Side-chain swaps in a minibinder against a lincosamide nucleotidyltransferase

The starting design is an 83-residue minibinder that presents four strands and a loop to its target, lincosamide nucleotidyltransferase A/C/D/E from Actinomycetes. All structures and effects on binding described here come from computer prediction, not from experiment.

Target sequence: MEGSEVARIAAWLAARGVVYQCNGGWAVDALVGRQTRPHGDLDVFLDAAAVADAVAWLEQDGYGVAEDWLPVRVELRAEGRAVDPHPMRLEPNGDGVQALLDGGSIVHPVASRTIGRVAGFPVVVADAARLIALRAGYELRAVDRHDLALLRSLEAAPTTT

Starting design: IEVTYRNGFYMQLKIEYELDGKKVIAKAQVRDLGGTLIITVTIKDSASLSEEKRKEHEERVKKKLYDDGYAREEDTKFTFLFQ

Predicted structure:
């Protein structure tokens, strides 16, 4: 999946004022400000009210629904690219509440949203601390260890000038 | 069993098994809440199944989950959704 495709999707969301954040491997590289490894998909968490329109738009561009895990997420695939929309219900304070299959939920705090860059374009992402937290509690792959090393370096470094 | 997604809060699994000569793929969400595993299983195209057939599906899915180490008898609560 190319960084230009990530930027194209982010631009579509931004043009419509859709509240969203990315939490996956592309979000890590967006915080770094460059692509550090190949990414096969884009994990995007967005206003539940916008999910149907986003899915329809992606389907018009050759994506098809490969996996339906709603209300948690839906997986769309096209050749060489994939997008995983995760619906979240927006609270008045801006927090996103993601419903789970068991009736539980996960809160995606607005306070943890920041802006990274992919292919020179601004992309709304979870901050480094949140991305580290999302990678806890399970056996890590090599790509997860790669991403965690970058995230920990970002937390240890002075803020960018 | 295939892990299709995971993060620090939950894991999503695809569970393939055979019943009545048909291949079935069940979808499971696994959460660990304070040492209790909450496993919610969705089986599609199954809303018309009898109670007896539903139990057969449940036992096949549970067996796979226990055998592969995703479930523990004392610490696991199951919910099945037949859709």
């Amino acid at each position: 999946m190319e960084g230009s495709e990530v930027a194209r999707i982010a631009a579509w969301l931004a043009a419509r004022g859709v509240v969203y954040q990315c939490n996956g491997g592309w979000a890590v590289d967006a915080l770094v400000g460059r692509q550090t490894r190949p990414h096969g998909d884009l994990d995007v968490f967005l206003d539940a009210a916008a999910v149907a329109d986003a899915v329809a738009w992606l389907e018009q561009d050759g994506y098809g629904v490969a996996e339906d895990w709603l209300p948690v997420r839906v997986e769309l695939r096209a050749e060489g690219r994939a997008v995983d929309p995760h619906p979240m219900r927006l609270e008045p304070n801006g927090d996103g509440v993601q419903a789970l299959l068991d009736g539980g939920s996960i809160v995606h705090p607005v306070a943890s949203r920041t802006i990274g860059r992919v292919a020179g374009f601004p992309v709304v992402v979870a901050d480094a601390a949140r991305l580290i937290a999302l990678r806890a509690g399970y056996e890590l792959r090599a790509v997860d260890r790669h991403d965690l090393a970058l995230l920990r370096s970002l937390e240890a470094a002075p803020t960018t000038t | 069993i295939e892990v299709t997604y995971r993060n620090g809060f939950y894991m999503q699994l695809k569970i393939e098994y055979e019943l009545d000569g048909k291949k079935v793929i069940a979808k499971a969400q696994v959460r660990d809440l304070g040492g209790t595993l909450i496993i919610t299983v969705t089986i599609k195209d199954s809303a018309s199944l009898s109670e007896e057939k539903r139990k057969e599906h449940e036992e096949r899915v549970k067996k796979k989950l226990y055998d592969d180490g995703y479930a523990r008898e004392e610490d696991t609560k199951f919910t099945f959704l037949f859709q």

On the binder's first strand, Tyr5 lies against target Arg73 and His86. In the following loop, Gly8 makes a backbone hydrogen bond with target Leu134, and Phe9 rests on target Ile106, Arg130 and Leu134. The second strand brings Tyr10 to target Val72, Leu100 and Ile106, and Gln12 to target Trp69 and Arg73. Binder Lys14 and Lys27 form salt bridges with target Glu67, while the third and fourth strands meet the target's Leu100 to Asp102 stretch.

The first design changes binder leucine 13 to alanine, and predicted binding is improved. Either side chain on this second-strand position only grazes target Trp69. Elsewhere, binder Thr4 gains a hydrogen bond to target Arg73 and Tyr5 reaches target Asp43, while Gln29 loses its hydrogen bond to target Asp102. The benefit may be indirect, through a small shift in how the strands sit. This becomes the working design.

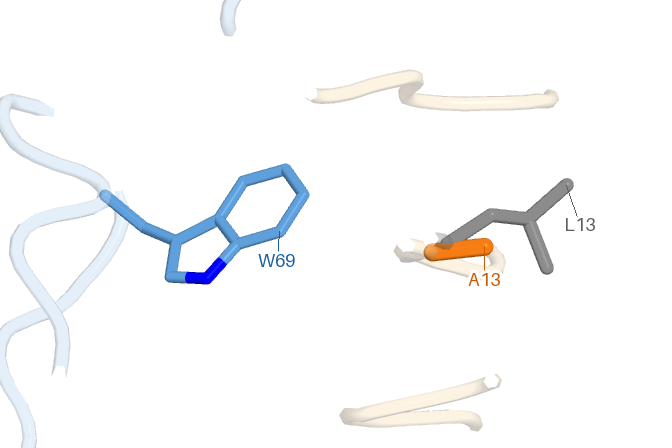
Leucine 13 to alanine near target Trp69, with the old side chain in gray, the new one in orange and target residues in blue. Throughout, dashed lines are the polar contacts of just the one model drawn; some don't hold up in repeat predictions, and the text doesn't count them.

Swapping glutamine 12 to isoleucine together with alanine 13 to phenylalanine scores below the working design. Ile12 touches target Trp69 and Arg73 but cannot make the glutamine's hydrogen bond to the arginine, and Phe13 remains marginal to the interface. Binder Thr4 also loses its bond to Arg73. New contacts elsewhere apparently do not compensate, and neither swap is kept.

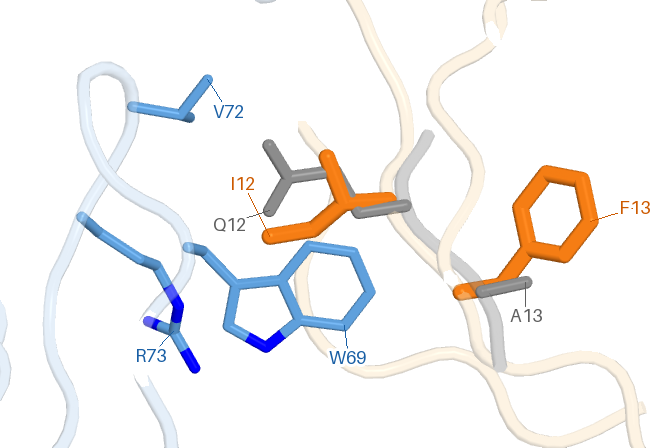
Glutamine 12 to isoleucine and alanine 13 to phenylalanine, with target Trp69, Val72 and Arg73.

With glutamine 12 to tyrosine and alanine 13 to serine, predicted binding is sharply reduced. The tyrosine spreads across target Trp69, Val72 and Leu101, while the serine hardly meets the target. Target Arg73 loses its hydrogen bonds from both binder positions 4 and 12. The ring may be too bulky here, though the serine could share the blame. Both are dropped.

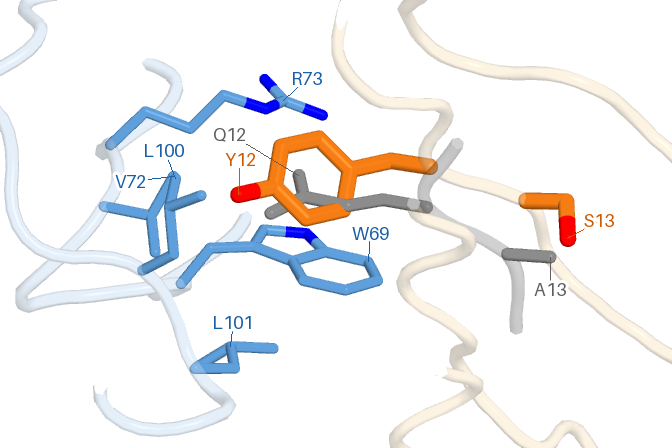
Glutamine 12 to tyrosine and alanine 13 to serine, with target Trp69, Val72, Arg73, Leu100 and Leu101.

Tyrosine 10 to phenylalanine, paired with alanine 28 to glutamate, scores far below the working design. Tyr10 had rested on target Val72 and Leu100, and Ala28, on the third strand, had only brushed Trp69. The new complex cannot be placed reliably, so there are no contacts to compare. Either the missing hydroxyl or the added charge could be responsible, and the pair is set aside.

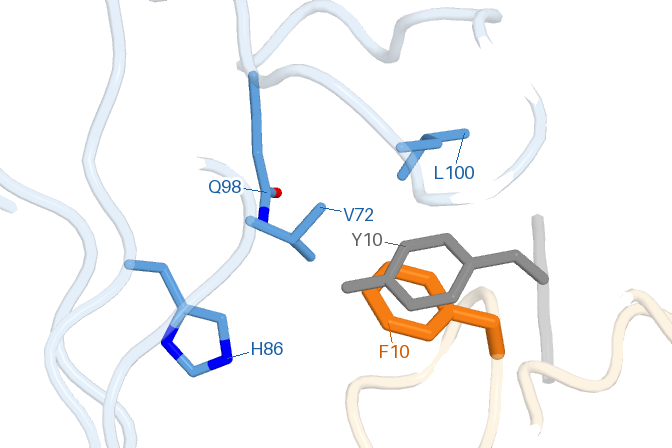
Tyrosine 10 to phenylalanine, with target Val72, His86, Gln98 and Leu100.

Changing glycine 8 to alanine and threonine 42 to isoleucine is predicted to improve binding. Ala8 keeps the loop's backbone hydrogen bond with target Leu134 and adds a nonpolar contact with that residue. On the fourth strand, Ile42 settles against target Leu101, which the threonine scarcely reached. Each swap brings more hydrocarbon to a leucine, a plausible gain, although their shares cannot be separated. Both enter the working design.

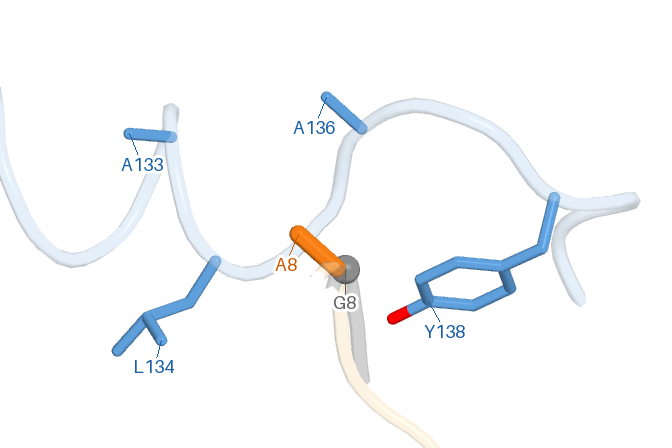
Glycine 8 to alanine, with target Ala133, Leu134, Ala136 and Tyr138.

Alanine 28 to threonine leaves predicted binding essentially unchanged. Like the alanine, the threonine is at most a distant neighbor of target Trp69, so it has little to offer the interface. Ala28 stays.

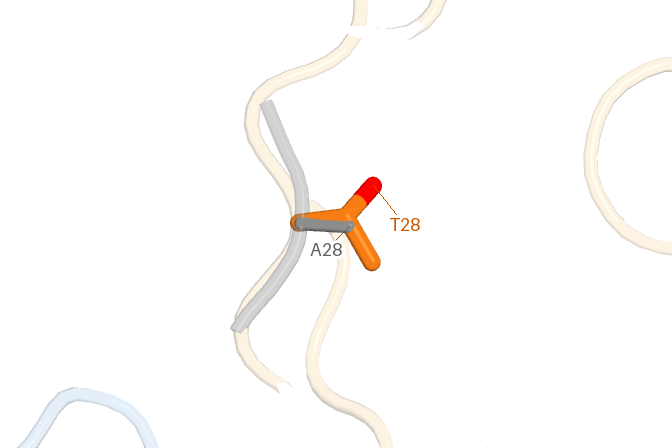
Alanine 28 to threonine, with no target residue close enough to be drawn.

The next design combines lysine 14 to arginine with glutamine 29 to glutamate, and predicted binding is reduced. Arg14 preserves the salt bridge with target Glu67 but loses the lysine's close packing against it. Glu29 still hydrogen bonds to the backbone of target Leu101, yet places a negative charge beside target Asp102. That repulsion is a likely cost, and binder Tyr5 also loses contact with target Asp43. The swaps are discarded.

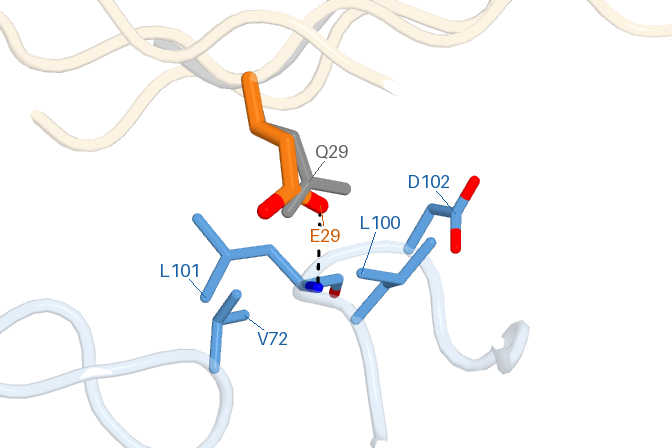
Glutamine 29 to glutamate, with target Val72, Leu100, Leu101 and Asp102.

Arginine 6 to methionine with phenylalanine 9 to tyrosine scores about level with the working design. Methionine lies against target Tyr138 as the arginine did, suggesting that this contact needs no charge. Tyr9 keeps the ring's contacts and adds a hydrogen bond to target Arg130. Neither is adopted.

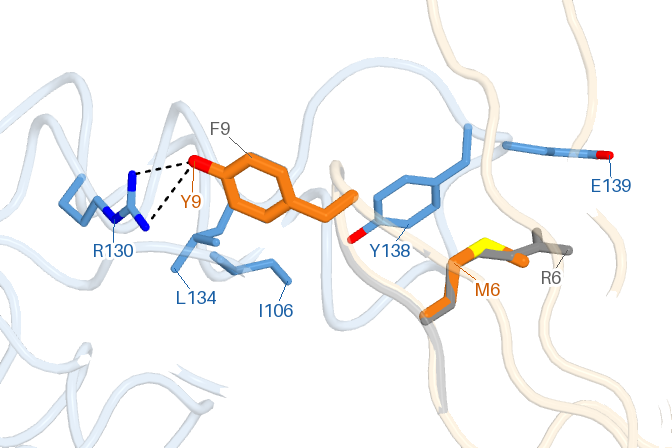
Phenylalanine 9 to tyrosine and arginine 6 to methionine, with target Ile106, Arg130, Leu134, Tyr138 and Glu139.

When phenylalanine 9 to tyrosine is made alone, predicted binding is again about unchanged. The ring still sits on target Ile106, Arg130 and Leu134, and the hydrogen bond to Arg130 reappears. It may merely replace bonds that both groups would make with water. Phe9 is retained.

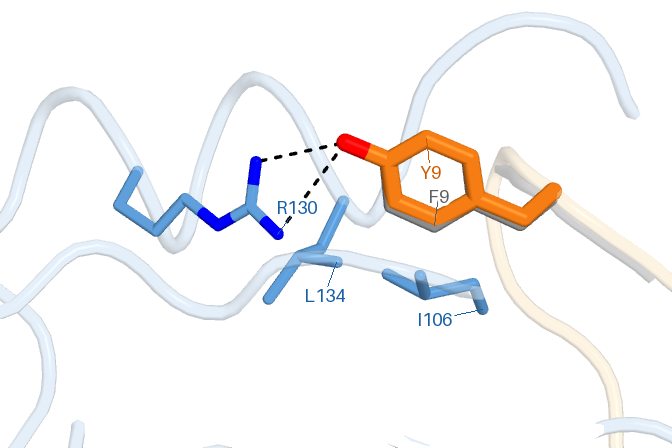
Phenylalanine 9 to tyrosine, with target Ile106, Arg130 and Leu134.

Threonine 4 to glutamate and glutamine 12 to tryptophan are together predicted to impair binding severely. On the first strand, Glu4 gives up the hydrogen bond to target Arg73 and approaches the like charge of target Glu75. Trp12 covers target Trp69, Val72, Arg73 and Leu101, but its position's hydrogen bond to Arg73 is gone, and binder Tyr5 loses contact with that arginine. Repulsion and crowding may both contribute. The working design stands.

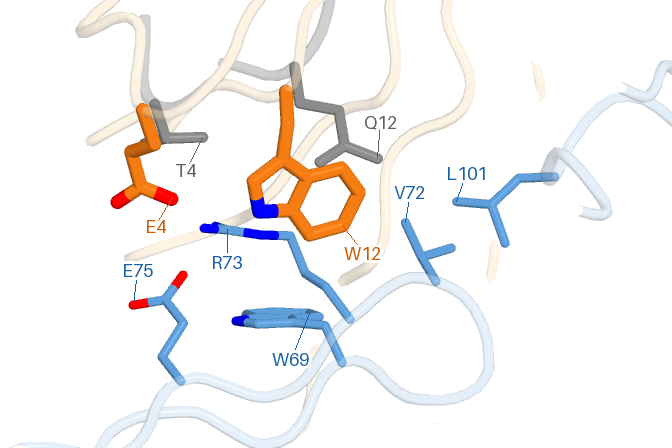
Glutamine 12 to tryptophan and threonine 4 to glutamate, with target Trp69, Val72, Arg73, Glu75 and Leu101.

Threonine 4 to alanine and glutamine 12 to leucine together score above the working design. Ala4 touches target Trp69 and hydrogen bonds to Arg73 through its backbone. Leu12 trades the glutamine's hydrogen bond for a nonpolar fit against target Trp69, Val72 and Arg73. Binder Asn7 now meets target Leu134, Tyr10 bonds to Gln98 and Lys14 reaches Trp69, though Tyr5 loses a hydrogen bond to Asp43. The pair seems to fill this largely hydrophobic patch without crowding it, and both swaps are carried forward.

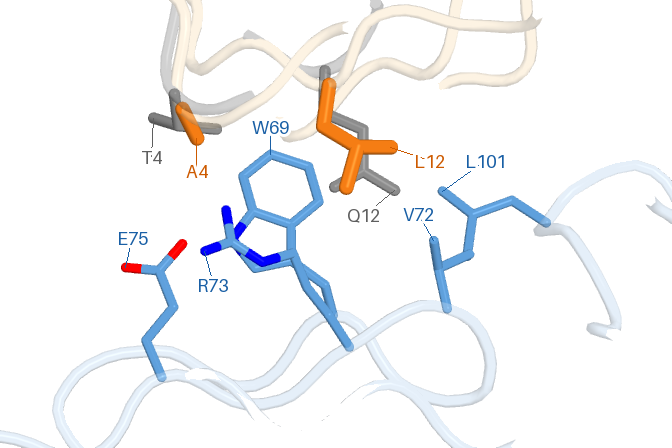
Glutamine 12 to leucine and threonine 4 to alanine, with target Trp69, Val72, Arg73, Glu75 and Leu101.

Leucine 12 to phenylalanine, on its own, reduces predicted binding. The ring keeps the leucine's partners and extends to target Leu101, but binder Ala4, Tyr5 and Asn7 lose contacts with target Arg73, His86 and Leu134, respectively. Extra bulk probably nudges the first strand away, which would also fit the tyrosine and tryptophan designs. Leu12 remains.

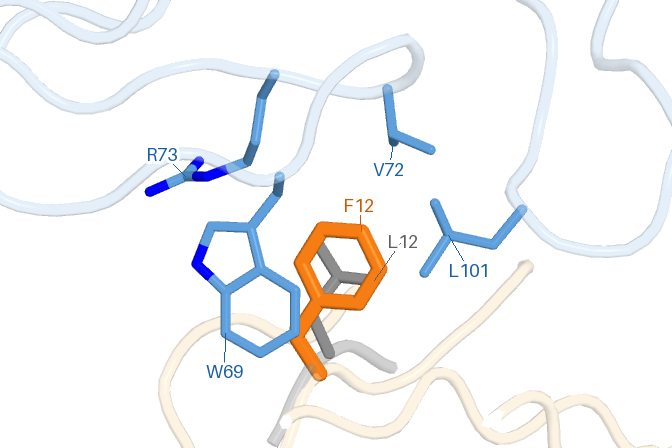
Leucine 12 to phenylalanine, with target Trp69, Val72, Arg73 and Leu101.

A design with asparagine 7 to methionine and lysine 14 to asparagine scores below the working design. Met7 touches target Leu134 as the asparagine did. Asn14, short and neutral, loses the salt bridge with target Glu67 and most of its contact with Trp69. This looks like the main cost, although binder Ala4 and Lys27 also lose hydrogen bonds and Phe9 parts from target Arg130. Neither swap is kept.

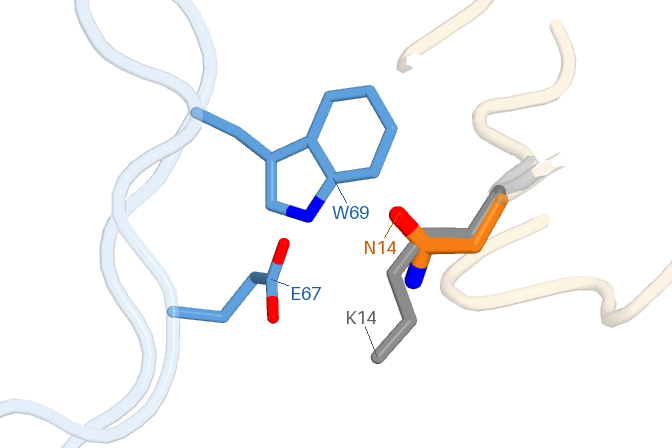
Lysine 14 to asparagine, with target Glu67 and Trp69.

Lysine 27 to tyrosine plus isoleucine 42 to tyrosine is predicted to impair binding. Tyr27 still meets target Trp69, but a neutral hydrogen bond replaces the salt bridge with Glu67, and the bond to the Asp68 backbone disappears. Tyr42 leaves target Leu101 and only skims Asp68. Either loss could explain the result, and both swaps are dropped.

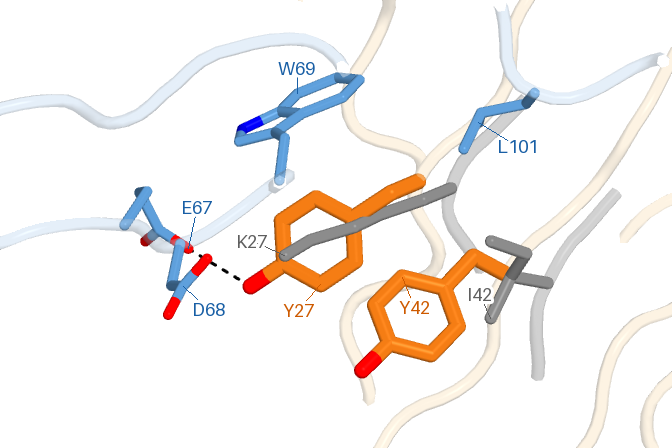
Lysine 27 to tyrosine and isoleucine 42 to tyrosine, with target Glu67, Asp68, Trp69 and Leu101.

For tyrosine 5 to methionine with glutamine 29 to arginine, predicted binding is greatly reduced. Tyr5 had lain against target Asp43, Arg73 and His86, and Gln29 had hydrogen bonded to Asp102 and the Leu101 backbone. The altered binder has no dependable modelled position, so contacts cannot show which swap does the damage. The working design is left as it was.

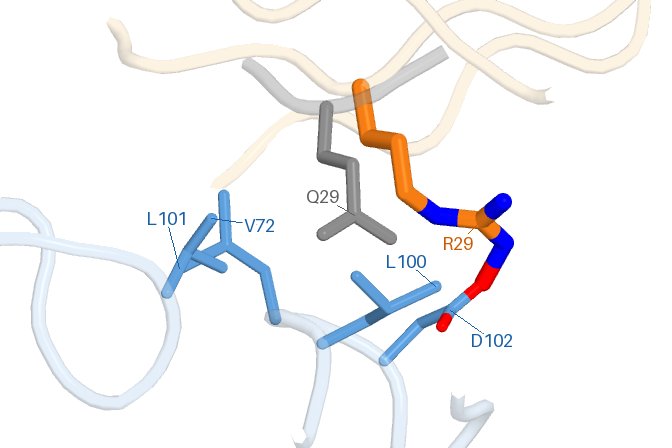
Glutamine 29 to arginine, with target Val72, Leu100, Leu101 and Asp102.

The best design overall carries threonine 4 to alanine, glycine 8 to alanine, glutamine 12 to leucine, leucine 13 to alanine and threonine 42 to isoleucine. It scores far above the start, and its interface is predicted with confidence.

Final design: IEVAYRNAFYMLAKIEYELDGKKVIAKAQVRDLGGTLIITVIIKDSASLSEEKRKEHEERVKKKLYDDGYAREEDTKFTFLFQ

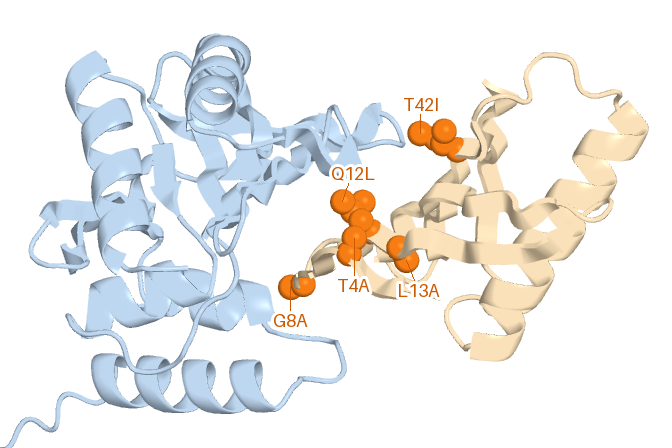
The whole final complex, with the target in pale blue, the binder in pale orange and side chains that differ from the start as orange spheres.

Against this target, the predictions favor modestly sized nonpolar side chains: leucine at binder position 12 with alanine at 4 for the patch of target Trp69, Val72 and Arg73, alanine at 8 against target Leu134, and isoleucine at 42 against target Leu101. Just outside the interface, alanine is preferred to leucine at 13. Position 9 accepts either phenylalanine or tyrosine. The predictions also favor keeping binder Lys14 and Lys27 at target Glu67, Gln29 at the Leu101 backbone, and Tyr5 and Tyr10, though each was only changed alongside another swap. Binder Arg31, which pairs with target Asp102, is untested. They argue against aromatic rings at 12 and, less certainly, against acidic residues at 4 and 29, where target Glu75 and Asp102 already supply negative charge.